Side-chain changes in a minibinder against a peptidoglycan lytic exotransglycosylase

A glutamate at the end of a largely hydrophobic helical stretch distinguished the site examined on this target, a peptidoglycan lytic exotransglycosylase from Gammaproteobacteria. The binder was a 73-residue minibinder with four helices. All structures and binding outcomes described here were predicted by computation, and none was measured.

Target sequence: MPENARIREQKQKYLRNKSYLHDVTLRAEPYMYWIAGQVKKRNMPMELVLLPIVESAFNPYATSGANAAGIWQIIPSTGRNYGLKQTHNYDARRDVVASTTAALNMMQRLNKCSTETGC

Starting binder sequence: MKLLRFLSKEEFKKLRRRAEEEPDVVEEFVRMTGLLGGSFTSYLYELLEEDPEEAKREFISFLDFLYDQFFNN

Folding the sequences together gives this model.
């Protein structure tokens, strides 16, 4: 069974629950304005700030069955490629500031490749 | 719910219209996000290759759901 169909079903379940949205709001409130500023600085689409809502409910301790971790659900290899330390006792993918910087840097690089010849 | 102070109702509606009318909006979103490894982004990444119109519908459904949750009284 494709993991994506199961995730879509879970997404709809989570997003219809008002208690869920309250919890997302509480977790996101300290960071959302700063994250939006980081997206704006990079001239990227503002809808990117909505991604942690669906991927992790803004829970930095979220871990998927595929070992995607943190609010951005970054897999280990991507995290290492973008400077997120992952040791036995520390996983920077769960560091909201570091993982946001890494995720936006990756997305910014991919955005530039689509707009420039030679990627 | 005021979590989304950086996006007004009108900016959300504009985004939705752009996603429906401009083919590059969904493609750009998926290209930027699809290799992070998250469940939603991986789903859209695979779906865009198999059924681009369904990927657009899923992206718009995501936007519609959030609009309803954050702006619907």
């Amino acid at each position: 069974m494709p993991e994506n169909a199961r995730i879509r079903e879970q997404k709809q379940k989570y997003l219809r629950n008002k208690s869920y949205l309250h919890d997302v709001t509480l977790r996101a409130e300290p960071y959302m304005y700063w994250i939006a500023g980081q997206v704006k600085k990079r001239n990227m689409p503002m809808e990117l700030v909505l991604l942690p809502i669906v991927e992790s409910a803004f829970n930095p301790y979220a871990t998927s069955g595929a070992n995607a971790a943190g609010i951005w659900q970054i897999i280990p290899s991507t995290g290492r490629n973008y400077g997120l330390k992952q040791t036995h006792n520390y996983d920077a993918r769960r560091d909201v500031v570091a993982s946001t910087t890494a995720a936006l840097n990756m997305m910014q690089r991919l955005n530039k490749c689509s707009t420039e010849t030679g990627c | 719910m005021k979590l989304l102070r950086f996006l007004s109702k009108e900016e959300f509606k504009k985004l939705r219209r752009r996603a429906e009318e401009e083919p590059d909006v969904v493609e750009e979103f998926v290209r930027m996000t699809g290799l992070l490894g998250g469940s939603f982004t991986s789903y859209l990444y695979e779906l865009l290759e198999e059924d681009p119109e369904e990927a657009k519908r899923e992206f718009i459904s995501f936007l519609d759901f959030l609009y309803d949750q954050f702006f619907n009284n």

That glutamate, target Glu55, hydrogen-bonded to binder Ser39, Phe40 and Thr41 at the start of helix 3. In the preceding loop, binder Leu36 and Gly38 paired with the backbone of target Ile75 and Gln73, respectively. The binder's N-terminal loop and other helices covered mostly nonpolar surface. Each variant was made from, and compared with, the best binder so far, termed the working design.

1. Changing glycine 38 to asparagine and phenylalanine 40 to lysine likely diminished binding greatly, according to the model. Binder Gly38 had bonded to the backbone of target Gln73, while Phe40 lay against target Val54. No reliable pose emerged. A loop requiring glycine's flexibility or a poorly accommodated charge could each explain this.

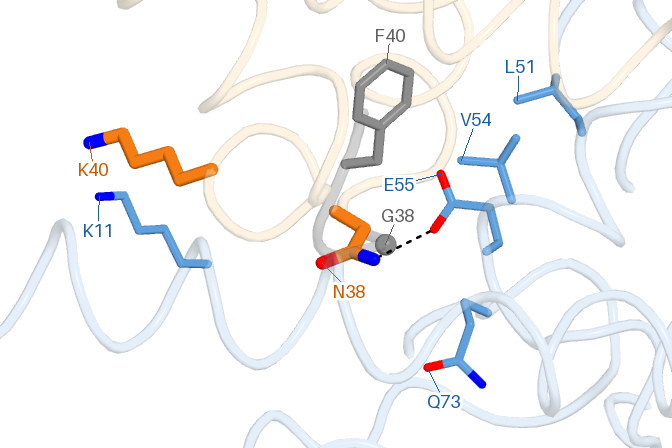
Glycine 38 to asparagine and phenylalanine 40 to lysine near target Val54, Glu55 and Gln73, with old side chains gray, new ones orange and target residues blue. Only one of the repeated predictions is pictured each time, with dashes for its possible hydrogen bonds; a bond that most other predictions lack is treated as absent in the text.

2. Judged against the working design, threonine 41 to serine conferred improved predicted binding. Serine kept the backbone and side-chain hydrogen bonds from helix 3 to target Glu55 but gave up contact with target Leu51, which binder Phe29 now reached. The hydroxyl thus appeared sufficient, and removing the methyl group may have eased local packing. The change was carried forward.

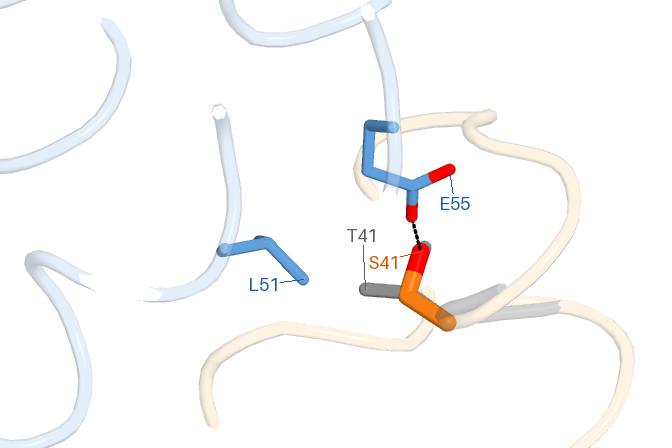
Threonine 41 to serine, with target Leu51 and Glu55.

3. For the variant combining leucine 7 to glutamate with phenylalanine 65 to tyrosine, predicted binding deteriorated sharply. Binder Leu7, in the N-terminal loop, had touched target Met46 and Leu50, and Phe65 in helix 4 had touched target Leu15 and Tyr20. The binder could no longer be placed with confidence. A carboxylate on hydrophobic surface was a plausible cause, although the tyrosine hydroxyl may have contributed.

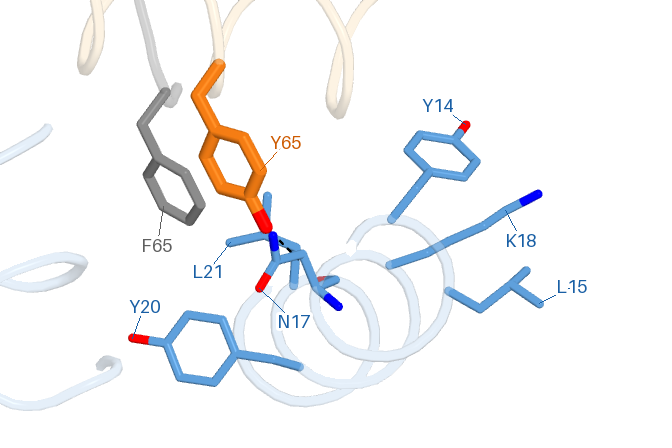
Phenylalanine 65 to tyrosine, with target Leu15, Tyr20 and Leu21.

4. The pairing of leucine 36 to lysine with tyrosine 43 to phenylalanine was predicted to be strongly affinity-reducing. Binder Leu36 had nestled among target Ala103, Met106 and Met107, while Tyr43 in helix 3 met target Ile7. No dependable complex resulted, perhaps because burying lysine in that nonpolar pocket was costly, but neither change was tested alone.

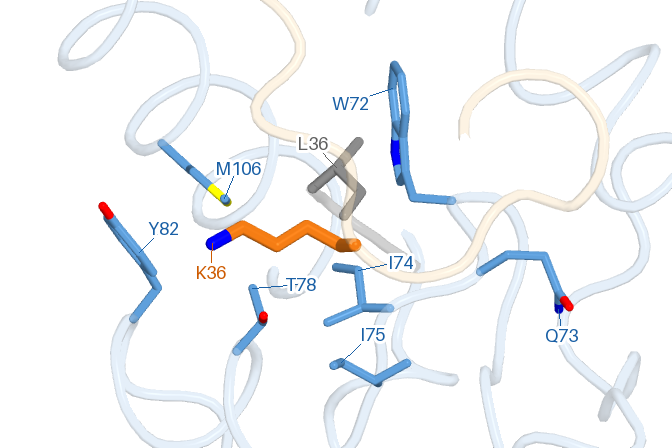
Leucine 36 to lysine, with the variant laid onto the earlier pose beside target Ile74, Ile75 and Met106.

5. When methionine 32 to serine and leucine 36 to asparagine were introduced, the modelled complex was much weaker. Binder Met32 in helix 2 had contacted target Pro45, Leu48, Met107 and Asn111, adjoining the pocket filled by binder Leu36. The pose became uncertain, presumably because smaller polar side chains could not cover this largely hydrophobic patch.

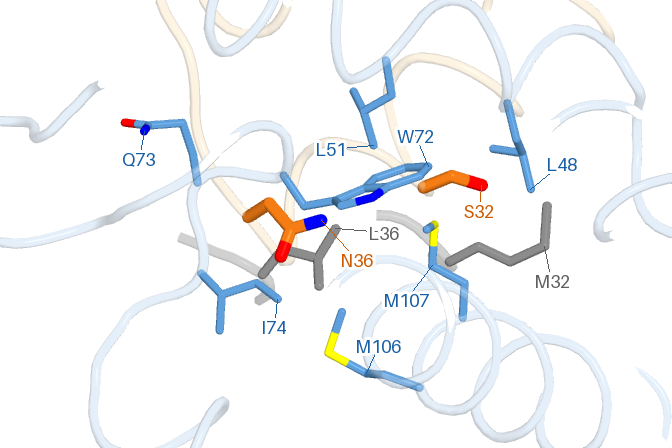
Methionine 32 to serine and leucine 36 to asparagine, with target Leu48, Met106 and Met107.

6. By the model's account, phenylalanine 6 to tryptophan with glycine 38 to asparagine likely diminished binding severely. Binder Phe6 had rested on target Tyr33 and Ala36, where an indole may have been too bulky. As in the first variant, replacing binder Gly38 accompanied the loss of a credible pose, which cast suspicion on the asparagine without isolating it.

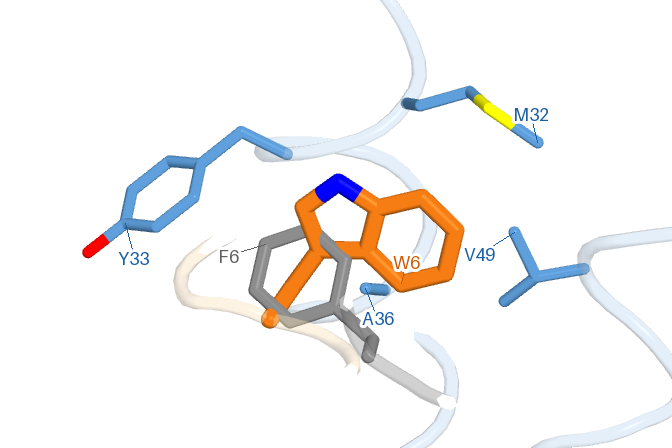
Phenylalanine 6 to tryptophan, with target Met32, Tyr33, Ala36 and Val49.

7. Relative to the working design, leucine 3 to valine with phenylalanine 29 to asparagine conferred diminished predicted binding. In the N-terminal loop, valine retained target Thr25 but no longer reached target Ala28 or Met32. In helix 2, asparagine met target Pro45 in place of Glu47, Leu48 and Leu51. The backbone bond from binder Gly38 to target Gln73 also disappeared. These losses apparently outweighed a new salt bridge between binder Arg18 and target Glu47.

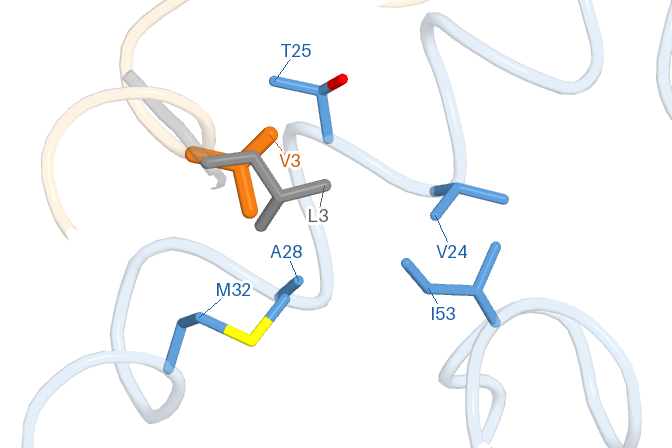
Leucine 3 to valine, with target Thr25, Ala28 and Met32.

8. For the phenylalanine 40 to glutamate variant, binding was expected to deteriorate. The residue left target Val54 and Glu55 and only grazed target Ser64. The whole binder shifted, losing some hydrophobic contacts while forming salt bridges elsewhere. Repulsion between the new carboxylate and target Glu55 may have driven the movement.

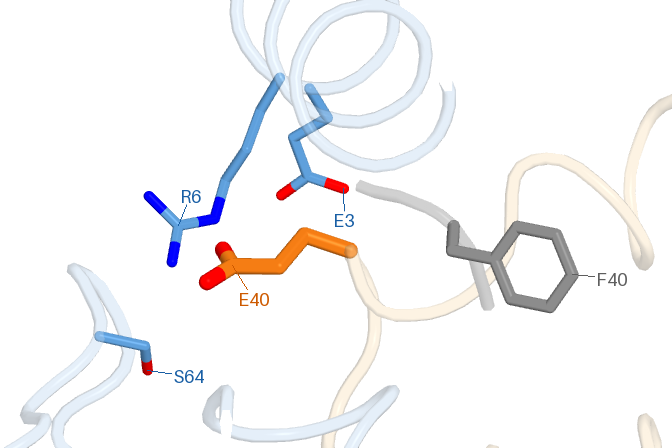
Phenylalanine 40 to glutamate, with the old binder laid onto the new pose near target Glu3, Arg6 and Ser64.

9. Together, phenylalanine 6 to isoleucine and glutamine 69 to alanine were computed to be affinity-enhancing. Isoleucine kept target Ala36 and exchanged target Tyr33 for Met32 and Met46, suggesting that a branched aliphatic group suited this surface. Alanine in helix 4 still touched target Leu21, without the polar amide. The benefit could not be apportioned, and both changes were retained.

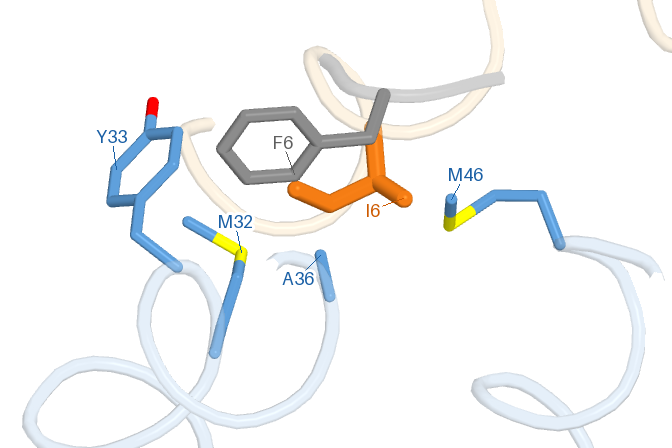
Phenylalanine 6 to isoleucine, with target Met32, Tyr33, Ala36 and Met46.

10. When phenylalanine 40 to asparagine and phenylalanine 62 to isoleucine were introduced, the modelled complex was about as tight as before. Asparagine preserved the contacts with target Val54 and Glu55 and added hydrogen bonds to target Gln10 and the Val54 backbone. Isoleucine in helix 4 lost target Leu50 and scarcely reached Val54. Gains and losses may have cancelled, and neither change was adopted.

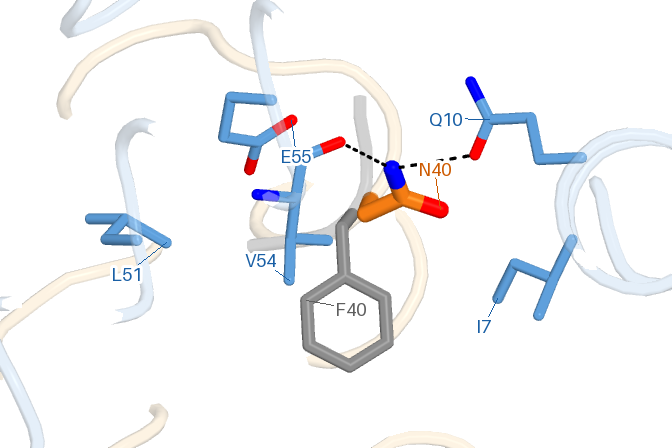
Phenylalanine 40 to asparagine, with target Gln10, Val54 and Glu55.

11. The model indicated that serine 41 to lysine with phenylalanine 70 to glutamine likely diminished binding greatly. Binder Ser41 had bonded to target Glu55, and Phe70 in helix 4 had covered target Leu21 and Ile53. No convincing pose remained. Despite its complementary charge, lysine may have fitted poorly where serine sat, or the missing aromatic ring may have been responsible.

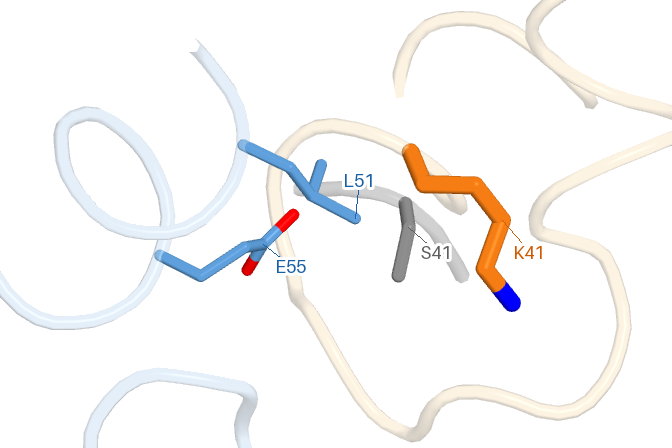
Serine 41 to lysine, with target Leu51 and Glu55.

12. Against the working design, leucine 7 to isoleucine with leucine 36 to valine conferred much poorer predicted binding. Isoleucine maintained contact with target Met46 and Leu50. Valine kept only target Met107, losing Ala103, Met106 and the backbone bond to Ile75. This pointed toward binder position 36, where hydrophobicity seemed insufficient without leucine's reach, although the changes were not separated.

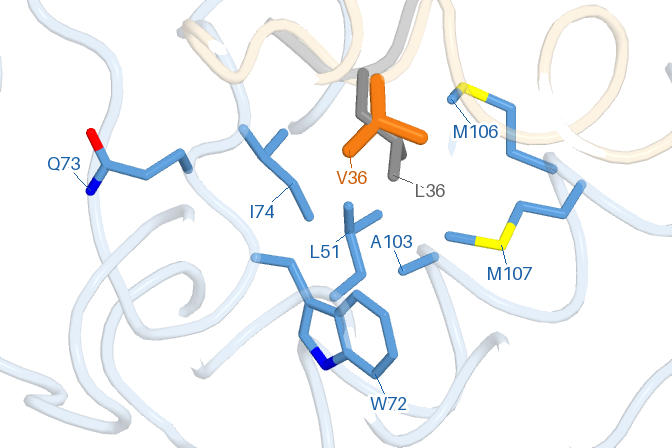
Leucine 36 to valine, with target Ala103, Met106 and Met107.

13. With phenylalanine 29 changed to leucine, predicted binding declined. Leucine held target Glu47 and Leu48 but traded Leu51 for Pro45, while binder Ile6 and Leu7 parted from target Met46. New salt bridges elsewhere did not compensate. The larger ring probably filled this surface better, consistent with the earlier variant carrying asparagine here.

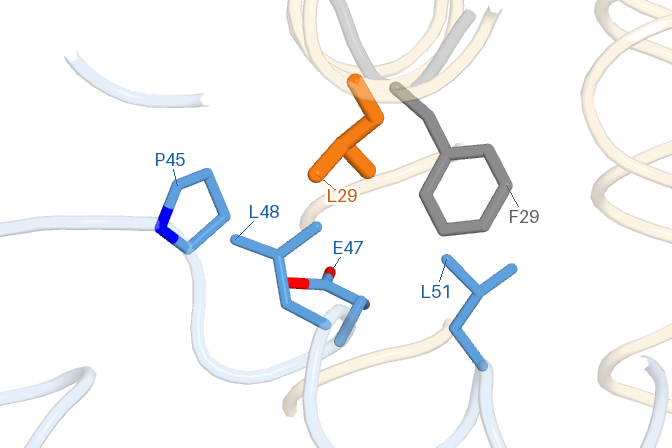
Phenylalanine 29 to leucine, with target Pro45, Glu47, Leu48 and Leu51.

14. Combining leucine 7 to lysine with phenylalanine 29 to methionine was predicted to be severely affinity-reducing. The binder had no well-defined placement. A charge again replaced the leucine facing target Met46 and Leu50, and a flexible chain replaced the ring over target Glu47, Leu48 and Leu51. Either could have disrupted nonpolar packing.

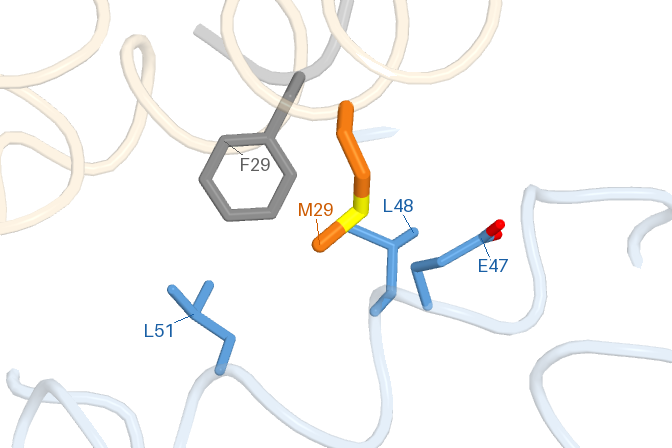
Phenylalanine 29 to methionine, with target Glu47, Leu48 and Leu51.

15. When leucine 4 to phenylalanine and leucine 15 to methionine were introduced, the modelled complex was tighter. Binder Leu4 had made no persistent contact, whereas phenylalanine reached from the loop to target Thr25 and Met32. Methionine in helix 1 kept target Glu47 and added Met46, which binder Ile6 and Leu7 relinquished. Binder Arg18 also paired with target Glu47, but had done so in less favored variants too. Broader hydrophobic coverage seemed the likelier explanation, and both changes were kept.

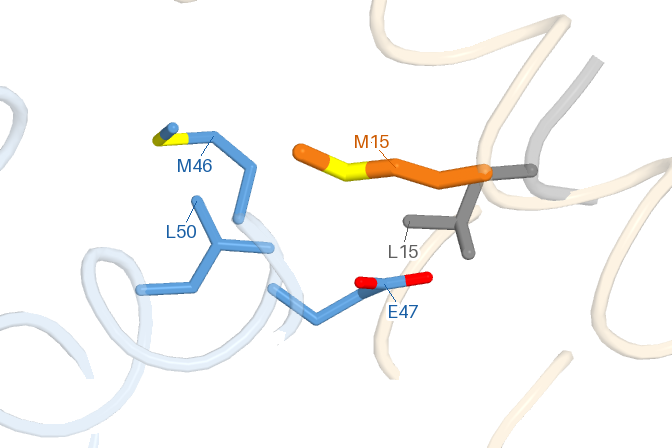
Leucine 15 to methionine, with target Met46, Glu47 and Leu50.

16. According to the model, arginine 5 to glycine with glutamate 28 to arginine likely enhanced binding. Arginine in helix 2 stayed against target Pro45 and added a hydrogen bond to target Asn111. Binder position 5 had no lasting contact in either form, but glycine may have let the loop settle, since binder Phe4 gained target Ile53 and binder Ile6 gained target Val49. Both changes entered the working design, their separate contributions unresolved.

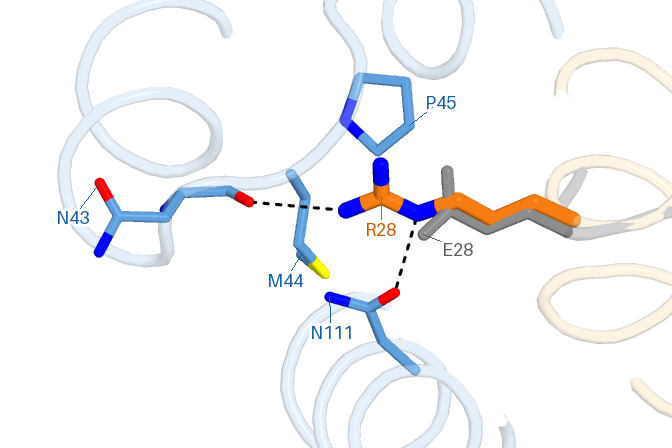
Glutamate 28 to arginine, with target Pro45 and Asn111.

17. For the phenylalanine 12 to tyrosine variant, predicted binding persisted essentially unchanged. Either ring extended from helix 1 onto target Leu50, and the added hydroxyl found no evident partner on the target. The working design kept phenylalanine.

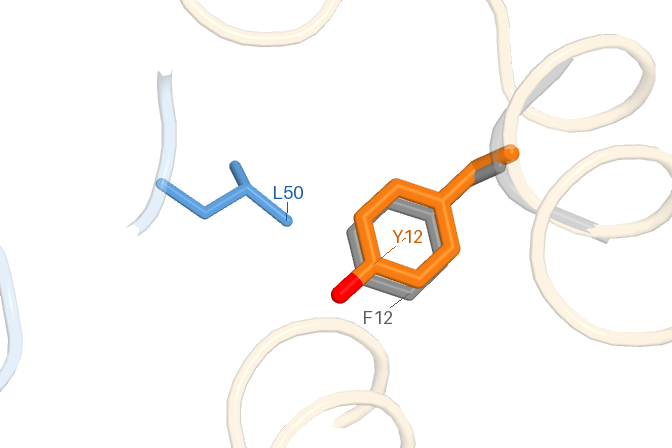
Phenylalanine 12 to tyrosine, with target Leu50.

18. Jointly, leucine 3 to phenylalanine and phenylalanine 40 to tyrosine were computed to be roughly affinity-neutral. Binder Leu3 had by now only brushed target Leu50, whereas phenylalanine lay against both Leu50 and Ile53. Tyrosine reproduced the contacts with target Val54 and Glu55. Binder Phe12 and Phe70 lost target Leu50 and Leu21, respectively, so packing was perhaps merely redistributed. Neither change was retained.

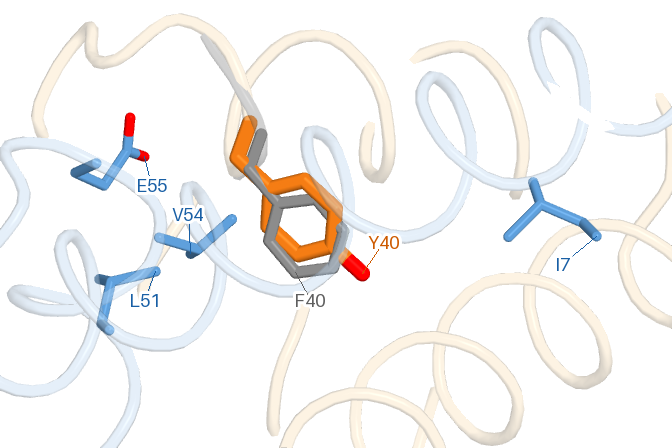
Phenylalanine 40 to tyrosine, with target Ile7, Leu51, Val54 and Glu55.

The best design was variant 16, which had a confidently modelled interface and was predicted to bind far better than the starting binder. It carried leucine 4 to phenylalanine, arginine 5 to glycine, phenylalanine 6 to isoleucine, leucine 15 to methionine, glutamate 28 to arginine, threonine 41 to serine and glutamine 69 to alanine.

Final binder sequence: MKLFGILSKEEFKKMRRRAEEEPDVVERFVRMTGLLGGSFSSYLYELLEEDPEEAKREFISFLDFLYDAFFNN

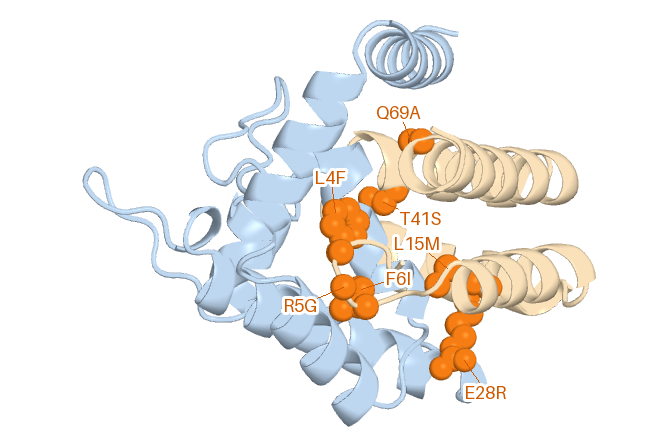
The whole final complex, with the target pale blue, the binder pale orange and side chains differing from the start as orange spheres.

The predictions favored a binder that surrounded a compact hydrogen-bonding segment with well-fitted hydrophobic side chains. In that segment, binder Leu36 filled the pocket at target Ala103, Met106 and Met107, binder Gly38 paired with the target backbone, and binder Ser41 offered a small hydroxyl-bearing side chain to target Glu55. Around it, the preferred design placed aromatic Phe29 over target Glu47 and Leu48, Met32 against target Met107, Phe4 and Ile6 around target Met32, and Met15 on target Met46. Binder Arg28 reached target Asn111, and the nonpolar face of helix 4 covered target Leu21, Leu50, Ile53 and Val54. Of these preferences, only Ser41 and Phe29 were supported by single changes.

Binder position 40 appeared to accept neutral side chains, whether aromatic or amide, while variants with a charge there fared worse. The predictions also disfavored variants that placed a charge at binder position 7, put lysine at 36 or 41, shortened Phe29, Met32 or Leu36, or replaced Gly38, although most of these cautions rested on paired changes.